User: The target is a bacterial cell division inhibitor.

Target sequence: MTRTVELTTWLDAPPEAVWDHAQTSALLRHVAAPLIRFVPCGGRFPRRWTPGEYRAWMFVFGILPIGWQVIGIEFPTSPPTAHVLRDNGHSPFVRRWDHWVEIAPGDGCTRYTDRVHIDAGMLTPLVAGFARLFYAHRQKRWRALAKNGFHALRK

Starting binder: NEEEVDPAQGRRRIRIELPDDTIVYIVTVDNPDGSTTYTIYILYPDDDGNYKWVTIRFTVPPQ

Structure prediction before any mutation:
């Protein structure tokens, strides 16, 4: 059983600035907090994502461990005016957490879309409900970052 | 300052950070007809610390 969750928001920043920060591990930490804290299972996340798999422990509200996730970074081919980042992920309880980020120009803004394809067997509806809340939270934090020129990430 | 190149898309991006916290992104795209499109984003803080930006875009024709 597979479900798709898709949320779109509009960011008050140029597309290239949004794309620049979307490629960083600092961005992930910032927009996931405080809901989920990702802790690399070994070493550190790179400052900027490169293609590859990264295993991380997940902590709800930074304190309750809920297991590990594979973050599978890819940079798929995109239309010339857009940018695409893929996190083709999974965990022991979620067989597929395939997350696509699409960043495109809007009218005086940037259109930012999170799309995730989820397969967690019988738990898929519950996991999809969580995903909707999680990405809504992430997008709220994205909007705040964009409004302030991503200042919190540059200092 | 940073440069990102996507040769499959004919795209280059340069980020320039200025001392007054102004950030400039210069994007060049090589078009199929041989022209080159420049897009320049200039992000700057206002007096209240909010950010605004302007976009300058132009295309240089093929030779």
């Amino acid at each position: 059983m597979t479900r798709t969750v898709e949320l779109t928001t509009w960011l008050d920043a140029p597309p290239e600035a949004v794309w620049d920060h979307a490629q960083t591990s600092a961005l992930l930490r910032h927009v996931a907090a405080p809901l989920i804290r990702f802790v690399p299972c070994g070493g550190r996340f790179p400052r900027r994502w490169t293609p590859g798999e990264y295993r991380a422990w997940m902590f709800v509200f930074g304190i309750l461990p809920i297991g590990w996730q594979v973050i599978g970074i890819e940079f798929p081919t995109s239309p010339p005016t857009a940018h695409v980042l893929r996190d083709n992920g999974h965990s022991p309880f979620v067989r597929r957490w395939d997350h696509w980020v699409e960043i495109a120009p809007g009218d005086g803004c940037t259109r930012y879309t999170d799309r995730v394809h989820i397969d967690a067997g019988m738990l898929t509806p519950l996991v999809a409900g969580f995903a909707r809340l999680f990405y809504a939270h992430r997008q709220k934090r994205w909007r705040a970052l964009a409004k302030n020129g991503f200042h919190a990430l540059r200092k | 300052n940073e440069e990102e190149v996507d040769p499959a898309q004919g795209r280059r991006r340069i980020r320039i950070e200025l001392p007054d916290d102004t950030i400039v992104y210069i994007v060049t795209v090589d078009n199929p007809d041989g022209s080159t499109t420049y897009t320049i984003y200039i992000l700057y803080p206002d007096d209240d610390g909010n950010y605004k930006w302007v976009t300058i875009r132009f295309t240089v024709p093929p030779q």

All structures and outcomes here are computed predictions, with nothing measured in a lab.

In the first trial, does the binder gain or lose predicted affinity with E4S, Y41M and W53F?

Model: It loses a great deal. In the starting binder, Glu4 hydrogen-bonds to the target's Gln23, Tyr41 lies against its Pro14, Pro15 and Glu16, and Trp53 covers its Ala13, Pro14, Gly108 and Cys109. The variant cannot be placed reliably, so smaller side chains are only a possible explanation.

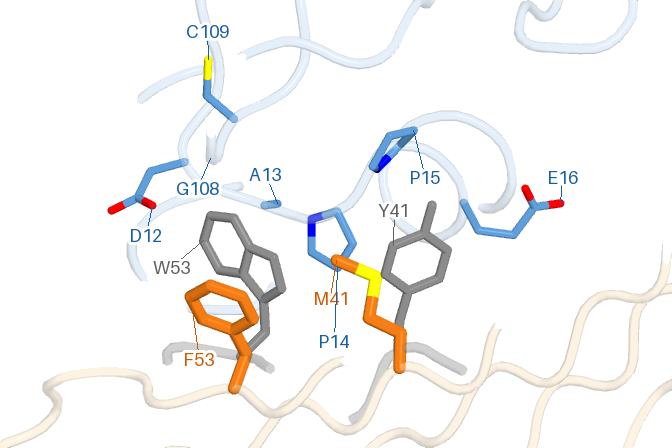
W53F and Y41M overlaid on the earlier pose, with old side chains gray, new ones orange, and target residues, including Pro14 and Cys109, blue. Each close-up shows one of several predicted models, with close polar atoms joined by dashes; the text follows the consensus of the predictions, so the two can differ.

User: Which way, if any, would E4T with R13K move predicted binding?

Model: Downward. The binder's Arg13 rests against the target's Glu16 and forms a salt bridge with its Asp20. Lysine keeps the charge, but this variant's pose is also uncertain, leaving the cause unclear.

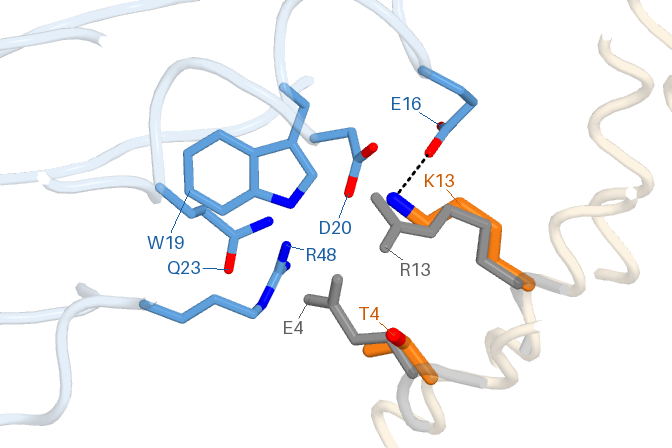
R13K and E4T near the target's Glu16, Asp20 and Gln23.

User: Is Q9H with R11K predicted to gain affinity?

Model: No, it is about unchanged. The binder's Gln9 only grazes the target, whereas His9 hydrogen-bonds to the target's Ser78 backbone and meets its Pro80. Lys11 trades arginine's bond to that proline's backbone for a salt bridge with the target's Glu16. These changes may cancel, and the starting design remains the template.

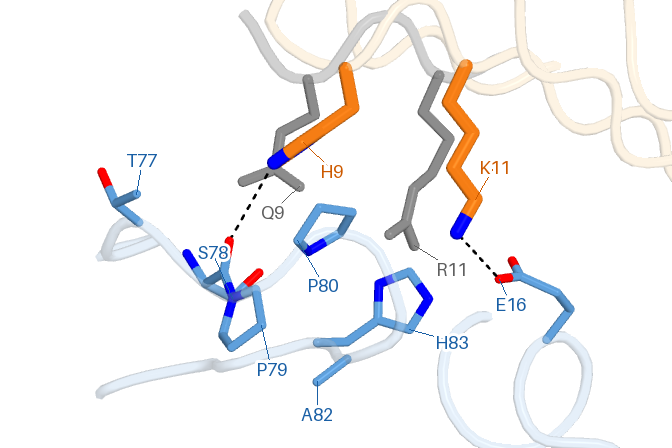
R11K and Q9H near the target's Glu16, Ser78, Pro80 and His83.

User: Does Q9R reduce predicted affinity?

Model: No, it raises it. Where glutamine made glancing contact, the binder's Arg9 hydrogen-bonds to the target's Ser78 and the backbone of its Pro79 and Ala82, while lying against Pro80. Arginine's reach and multiple hydrogen-bond donors probably suit this target loop. Q9R enters the template.

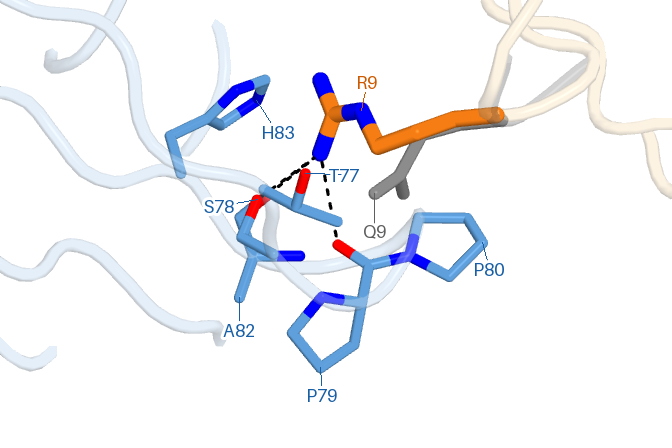
Q9R beside the target's Ser78, Pro79, Pro80 and Ala82.

User: Would L43I make the modelled binding worse or better?

Model: Better, and it is kept. Both side chains touch the target's Pro14, so that contact doesn't explain the gain. Isoleucine's branching near the backbone favors strands and may steady this one. The binder's Asp21 also gains a salt bridge with the target's Arg154.

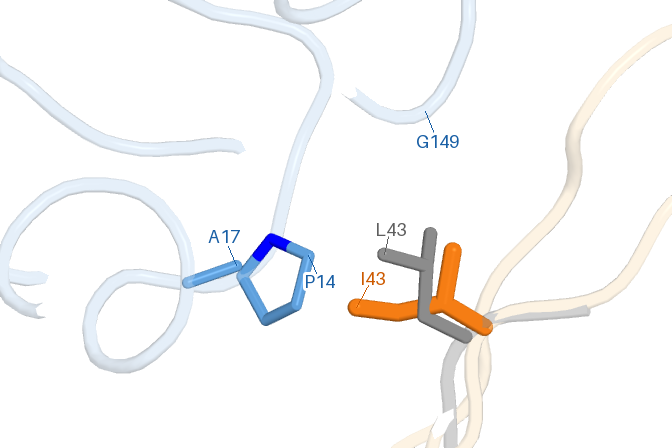
L43I beside the target's Pro14, Ala17 and Gly149.

User: After E2Y and I43Q, is predicted binding worse than the template's?

Model: Yes, much worse. Binder position 2 exchanges a salt bridge with the target's Arg47 for a hydrogen bond to its Asp20, which loses its pairing with the binder's Arg13. Gln43 still meets the target's Pro14, but a polar amide may suit that nonpolar ring poorly. Either edit could be responsible.

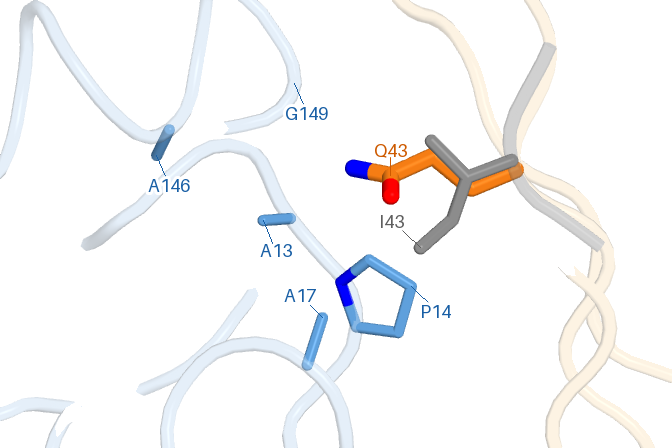
I43Q near the target's Ala13, Pro14 and Ala17.

User: Does the variant with D21E and I43N gain or lose predicted affinity?

Model: It loses heavily. The binder's Glu21 fails to keep aspartate's salt bridge with the target's Arg154. Asn43 leaves the target's Pro14 and hydrogen-bonds to its His151, which apparently cannot make up for the lost contacts.

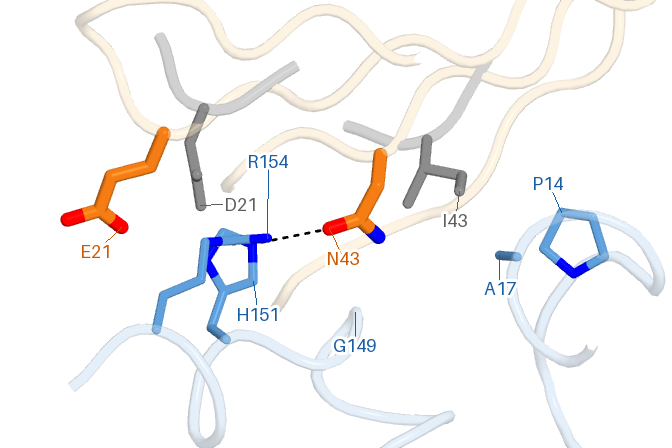
I43N and D21E near the target's Pro14, His151 and Arg154.

User: In what direction would R13K with Y51D move modelled binding?

Model: Sharply downward. The binder's Lys13 keeps salt bridges to the target's Glu16 and Asp20, though it fits less closely against the latter. Asp51 gives up tyrosine's contact with the target's Asn148 and bond to its Arg154, bonding to its His151 instead. Losing the ring may matter, but the edits can't be separated.

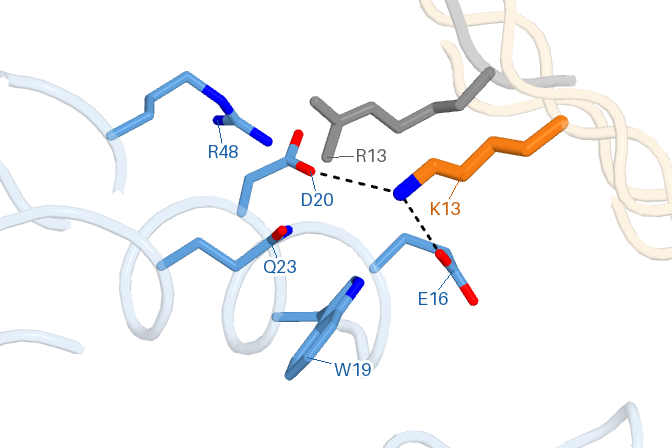
R13K near the target's Glu16, Asp20 and Arg48.

User: Is I43L with Y51L expected to improve affinity?

Model: No, it is expected to reduce it. The binder's Leu51 touches the target's Gly149 but loses tyrosine's contacts with Asn148 and Arg154. Leu43 still meets the target's Pro14, yet it undoes an earlier gain, so Y51L need not be the cause.

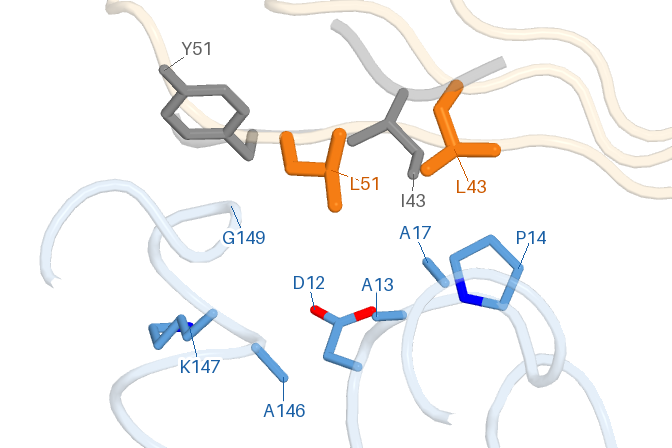
Y51L and I43L near the target's Pro14, Lys147 and Gly149.

User: Do T28V, V29I and P45T together reduce predicted affinity?

Model: No, they raise it, and all join the template. The binder's Ile29 reaches the target's Pro80 and Thr81, where valine had no lasting contact. Binder positions 28 and 45 stay off the interface, though valine and threonine both suit strands. Better packing or a steadier sheet could account for the gain.

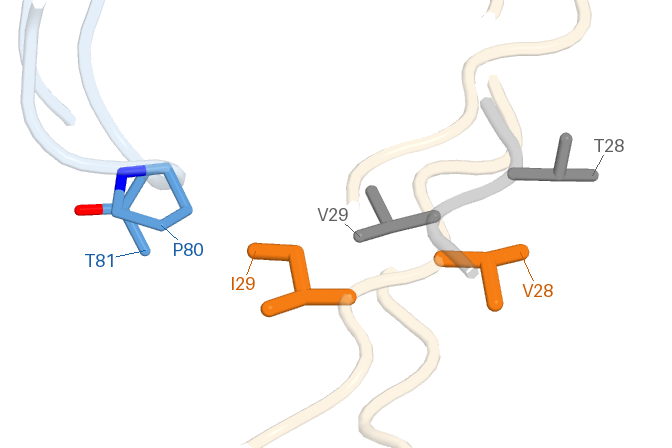
V29I and T28V, with the target's Pro80 and Thr81.

User: Would Y41I make predicted binding worse or better?

Model: Worse. The binder's Tyr41 spans Pro14, Pro15 and Glu16 on the target, while isoleucine misses Pro15. A broad aromatic ring probably covers these prolines better.

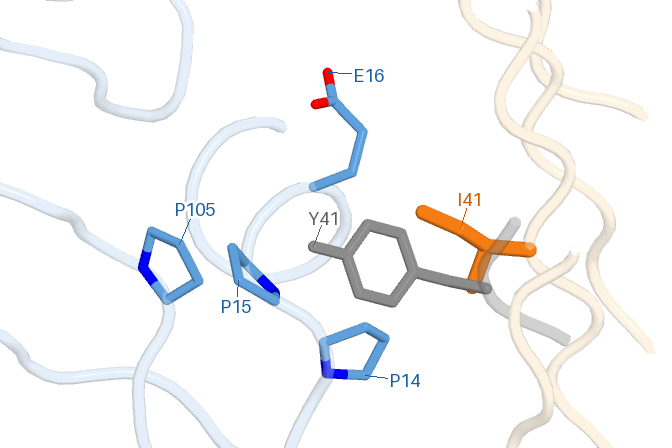
Y41I beside the target's Pro14, Pro15 and Glu16.

User: Is the design a worse predicted binder than the template after R11I?

Model: Yes. The binder's Arg11 forms a salt bridge with the target's Glu16 and hydrogen-bonds to its His83 and Pro80 backbone. Isoleucine retains only nonpolar contact with that proline, suggesting that this position needs charge or hydrogen-bond donors.

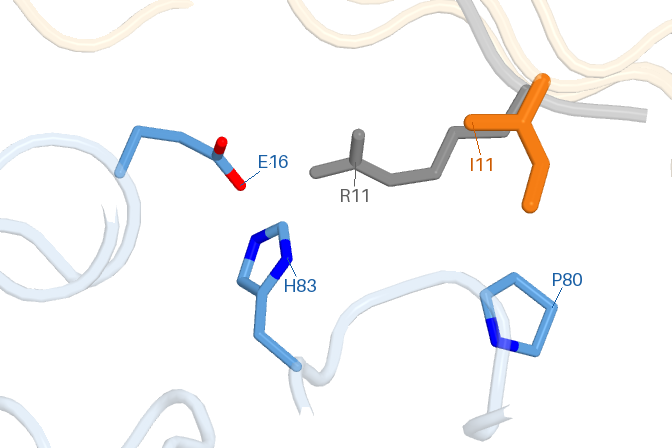
R11I near the target's Glu16, Pro80 and His83.

User: Does the variant with G10N and D47A gain or lose modelled affinity?

Model: It gains, and both edits are carried forward. Neither binder position consistently touches the target before or after, so the contacts offer no explanation. Replacing a flexible glycine might stiffen the strand between the binder's Arg9 and Arg11, but that is a guess.

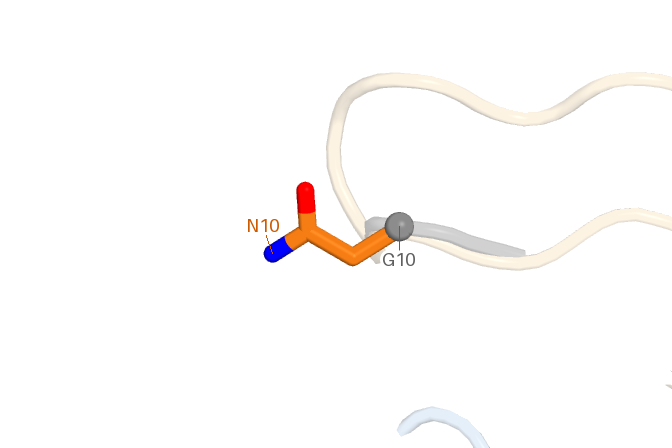
G10N, with no target residue close enough to be drawn.

User: Which way would R9S with T39D move predicted binding?

Model: Far downward. The binder's Ser9 still touches the target's Pro80 but loses arginine's hydrogen bonds to that loop. The binder's Arg11 picks up some of them while losing its salt bridge to the target's Glu16. Asp39 stays off the interface, though it could affect the fold.

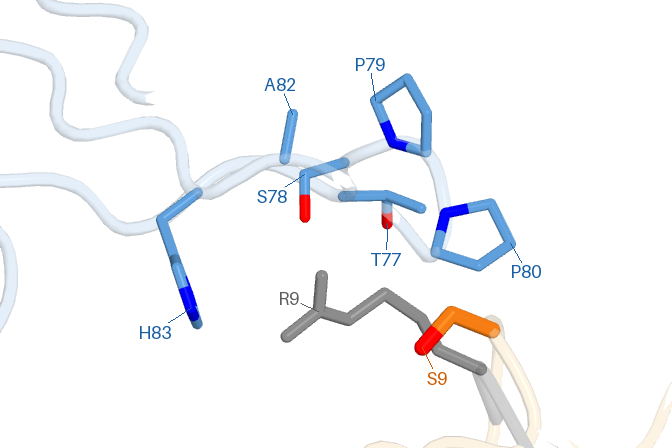
R9S beside the target's Ser78, Pro79, Pro80 and Ala82.

User: Is W53L predicted to be a gain-of-affinity edit?

Model: No, predicted affinity falls steeply, and the pose becomes unreliable. The binder's Trp53 hydrogen-bonds to the target's Asp12 and covers its Ala13, Pro14, Gly108 and Cys109. Leucine is smaller and lacks that donor, so an anchor is probably lost.

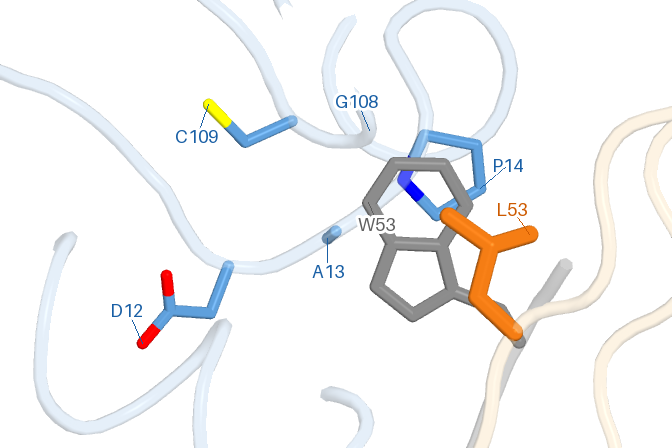
W53L near the target's Asp12, Pro14, Gly108 and Cys109.

User: Does I29L with W53I reduce expected affinity?

Model: Yes, greatly. The binder's Leu29 keeps the target's Pro80 but loses its Thr81. Ile53 retains only the target's Ala13 and Pro14. That fits a need for tryptophan's breadth, although both edits may contribute.

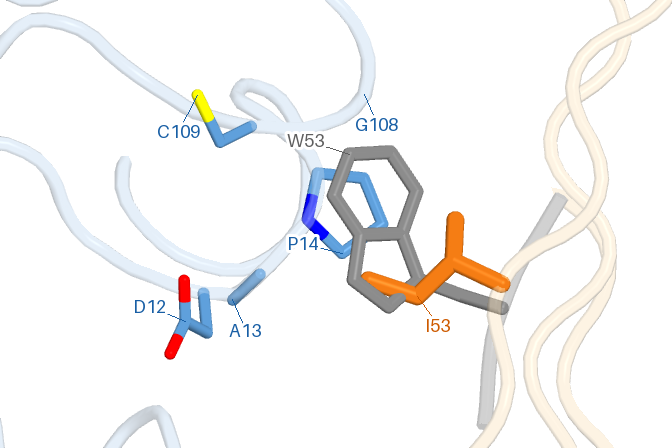
W53I near the target's Ala13, Pro14, Gly108 and Cys109.

User: Would R9M make the modelled binding worse or better?

Model: Worse. The binder's Met9 leans on the target's Ser78 but makes none of arginine's hydrogen bonds, and the binder's Arg11 again loses its salt bridge to the target's Glu16. Length alone seems insufficient here.

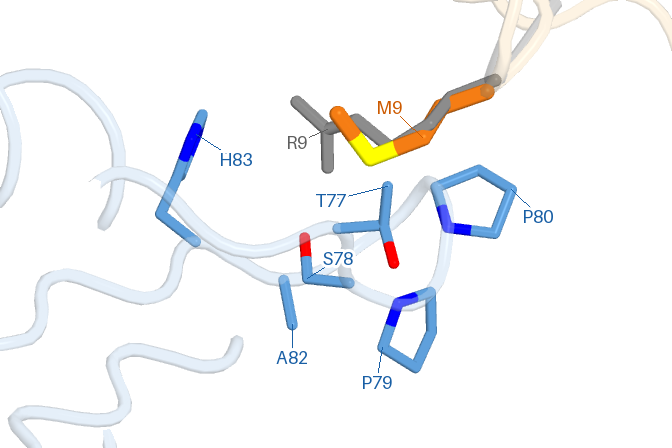
R9M beside the target's Ser78, Pro80 and Ala82.

User: After R9S, Y51D and W53Y, is predicted binding worse than the template's?

Model: Yes, far worse. The binder's Ser9 only skims the loop that arginine held, while Asp51 adds a hydrogen bond to the target's His151. Tyr53 bonds to the backbone of the target's Gly108 and Cys109 but loses its Asp12. The new bonds apparently don't compensate, and no single edit can be blamed.

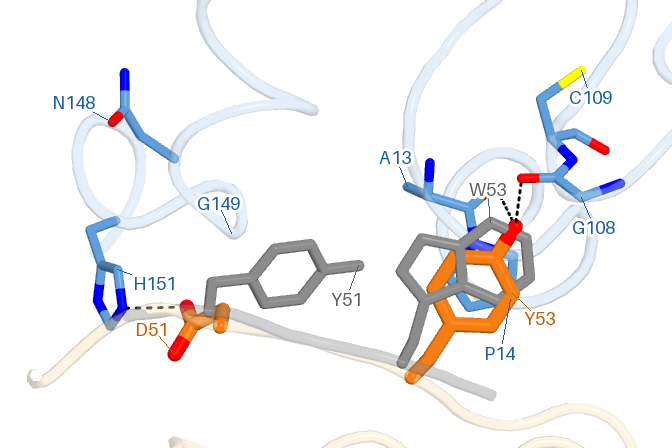
W53Y and Y51D near the target's Pro14, Gly108, Cys109 and His151.

User: Which design comes out best, and what does this target want?

Model: The best carries Q9R, G10N, T28V, V29I, L43I, P45T and D47A. It is predicted to bind far better than the start, with a confidently modelled interface.

Final binder: NEEEVDPARNRRRIRIELPDDTIVYIVVIDNPDGSTTYTIYIIYTDADGNYKWVTIRFTVPPQ

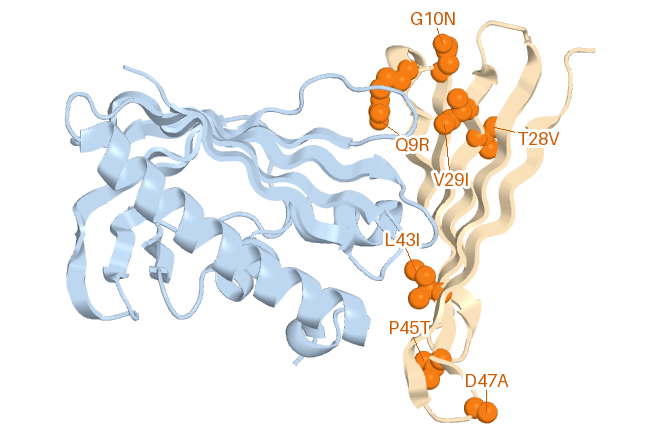
The final complex, with the target pale blue, the binder pale orange and the changed side chains as orange spheres.

The predictions favor broad nonpolar coverage around the target's Pro14. On the binder, that means tryptophan at 53, tyrosine at 41 and isoleucine at 43, each outperforming an alternative in a single edit.

They also favor arginine at binder positions 9 and 11, supplying hydrogen bonds to the target's loop around Pro80 and a salt bridge to its Glu16. The binder's Ile29 adds packing against that loop, though its benefit is never isolated. The binder's Arg13, Arg15 and Tyr25 engage the acidic patch at the target's Glu16 and Asp20, and the binder's Asp21 pairs with the target's Arg154.

The predictions argue against shrinking the binder's aromatics at 41 and 53 or putting nonpolar side chains at 9 and 11. Polar residues at 43, lysine at 13 and replacements for Tyr51 also look unfavorable, but that evidence comes only from combined edits.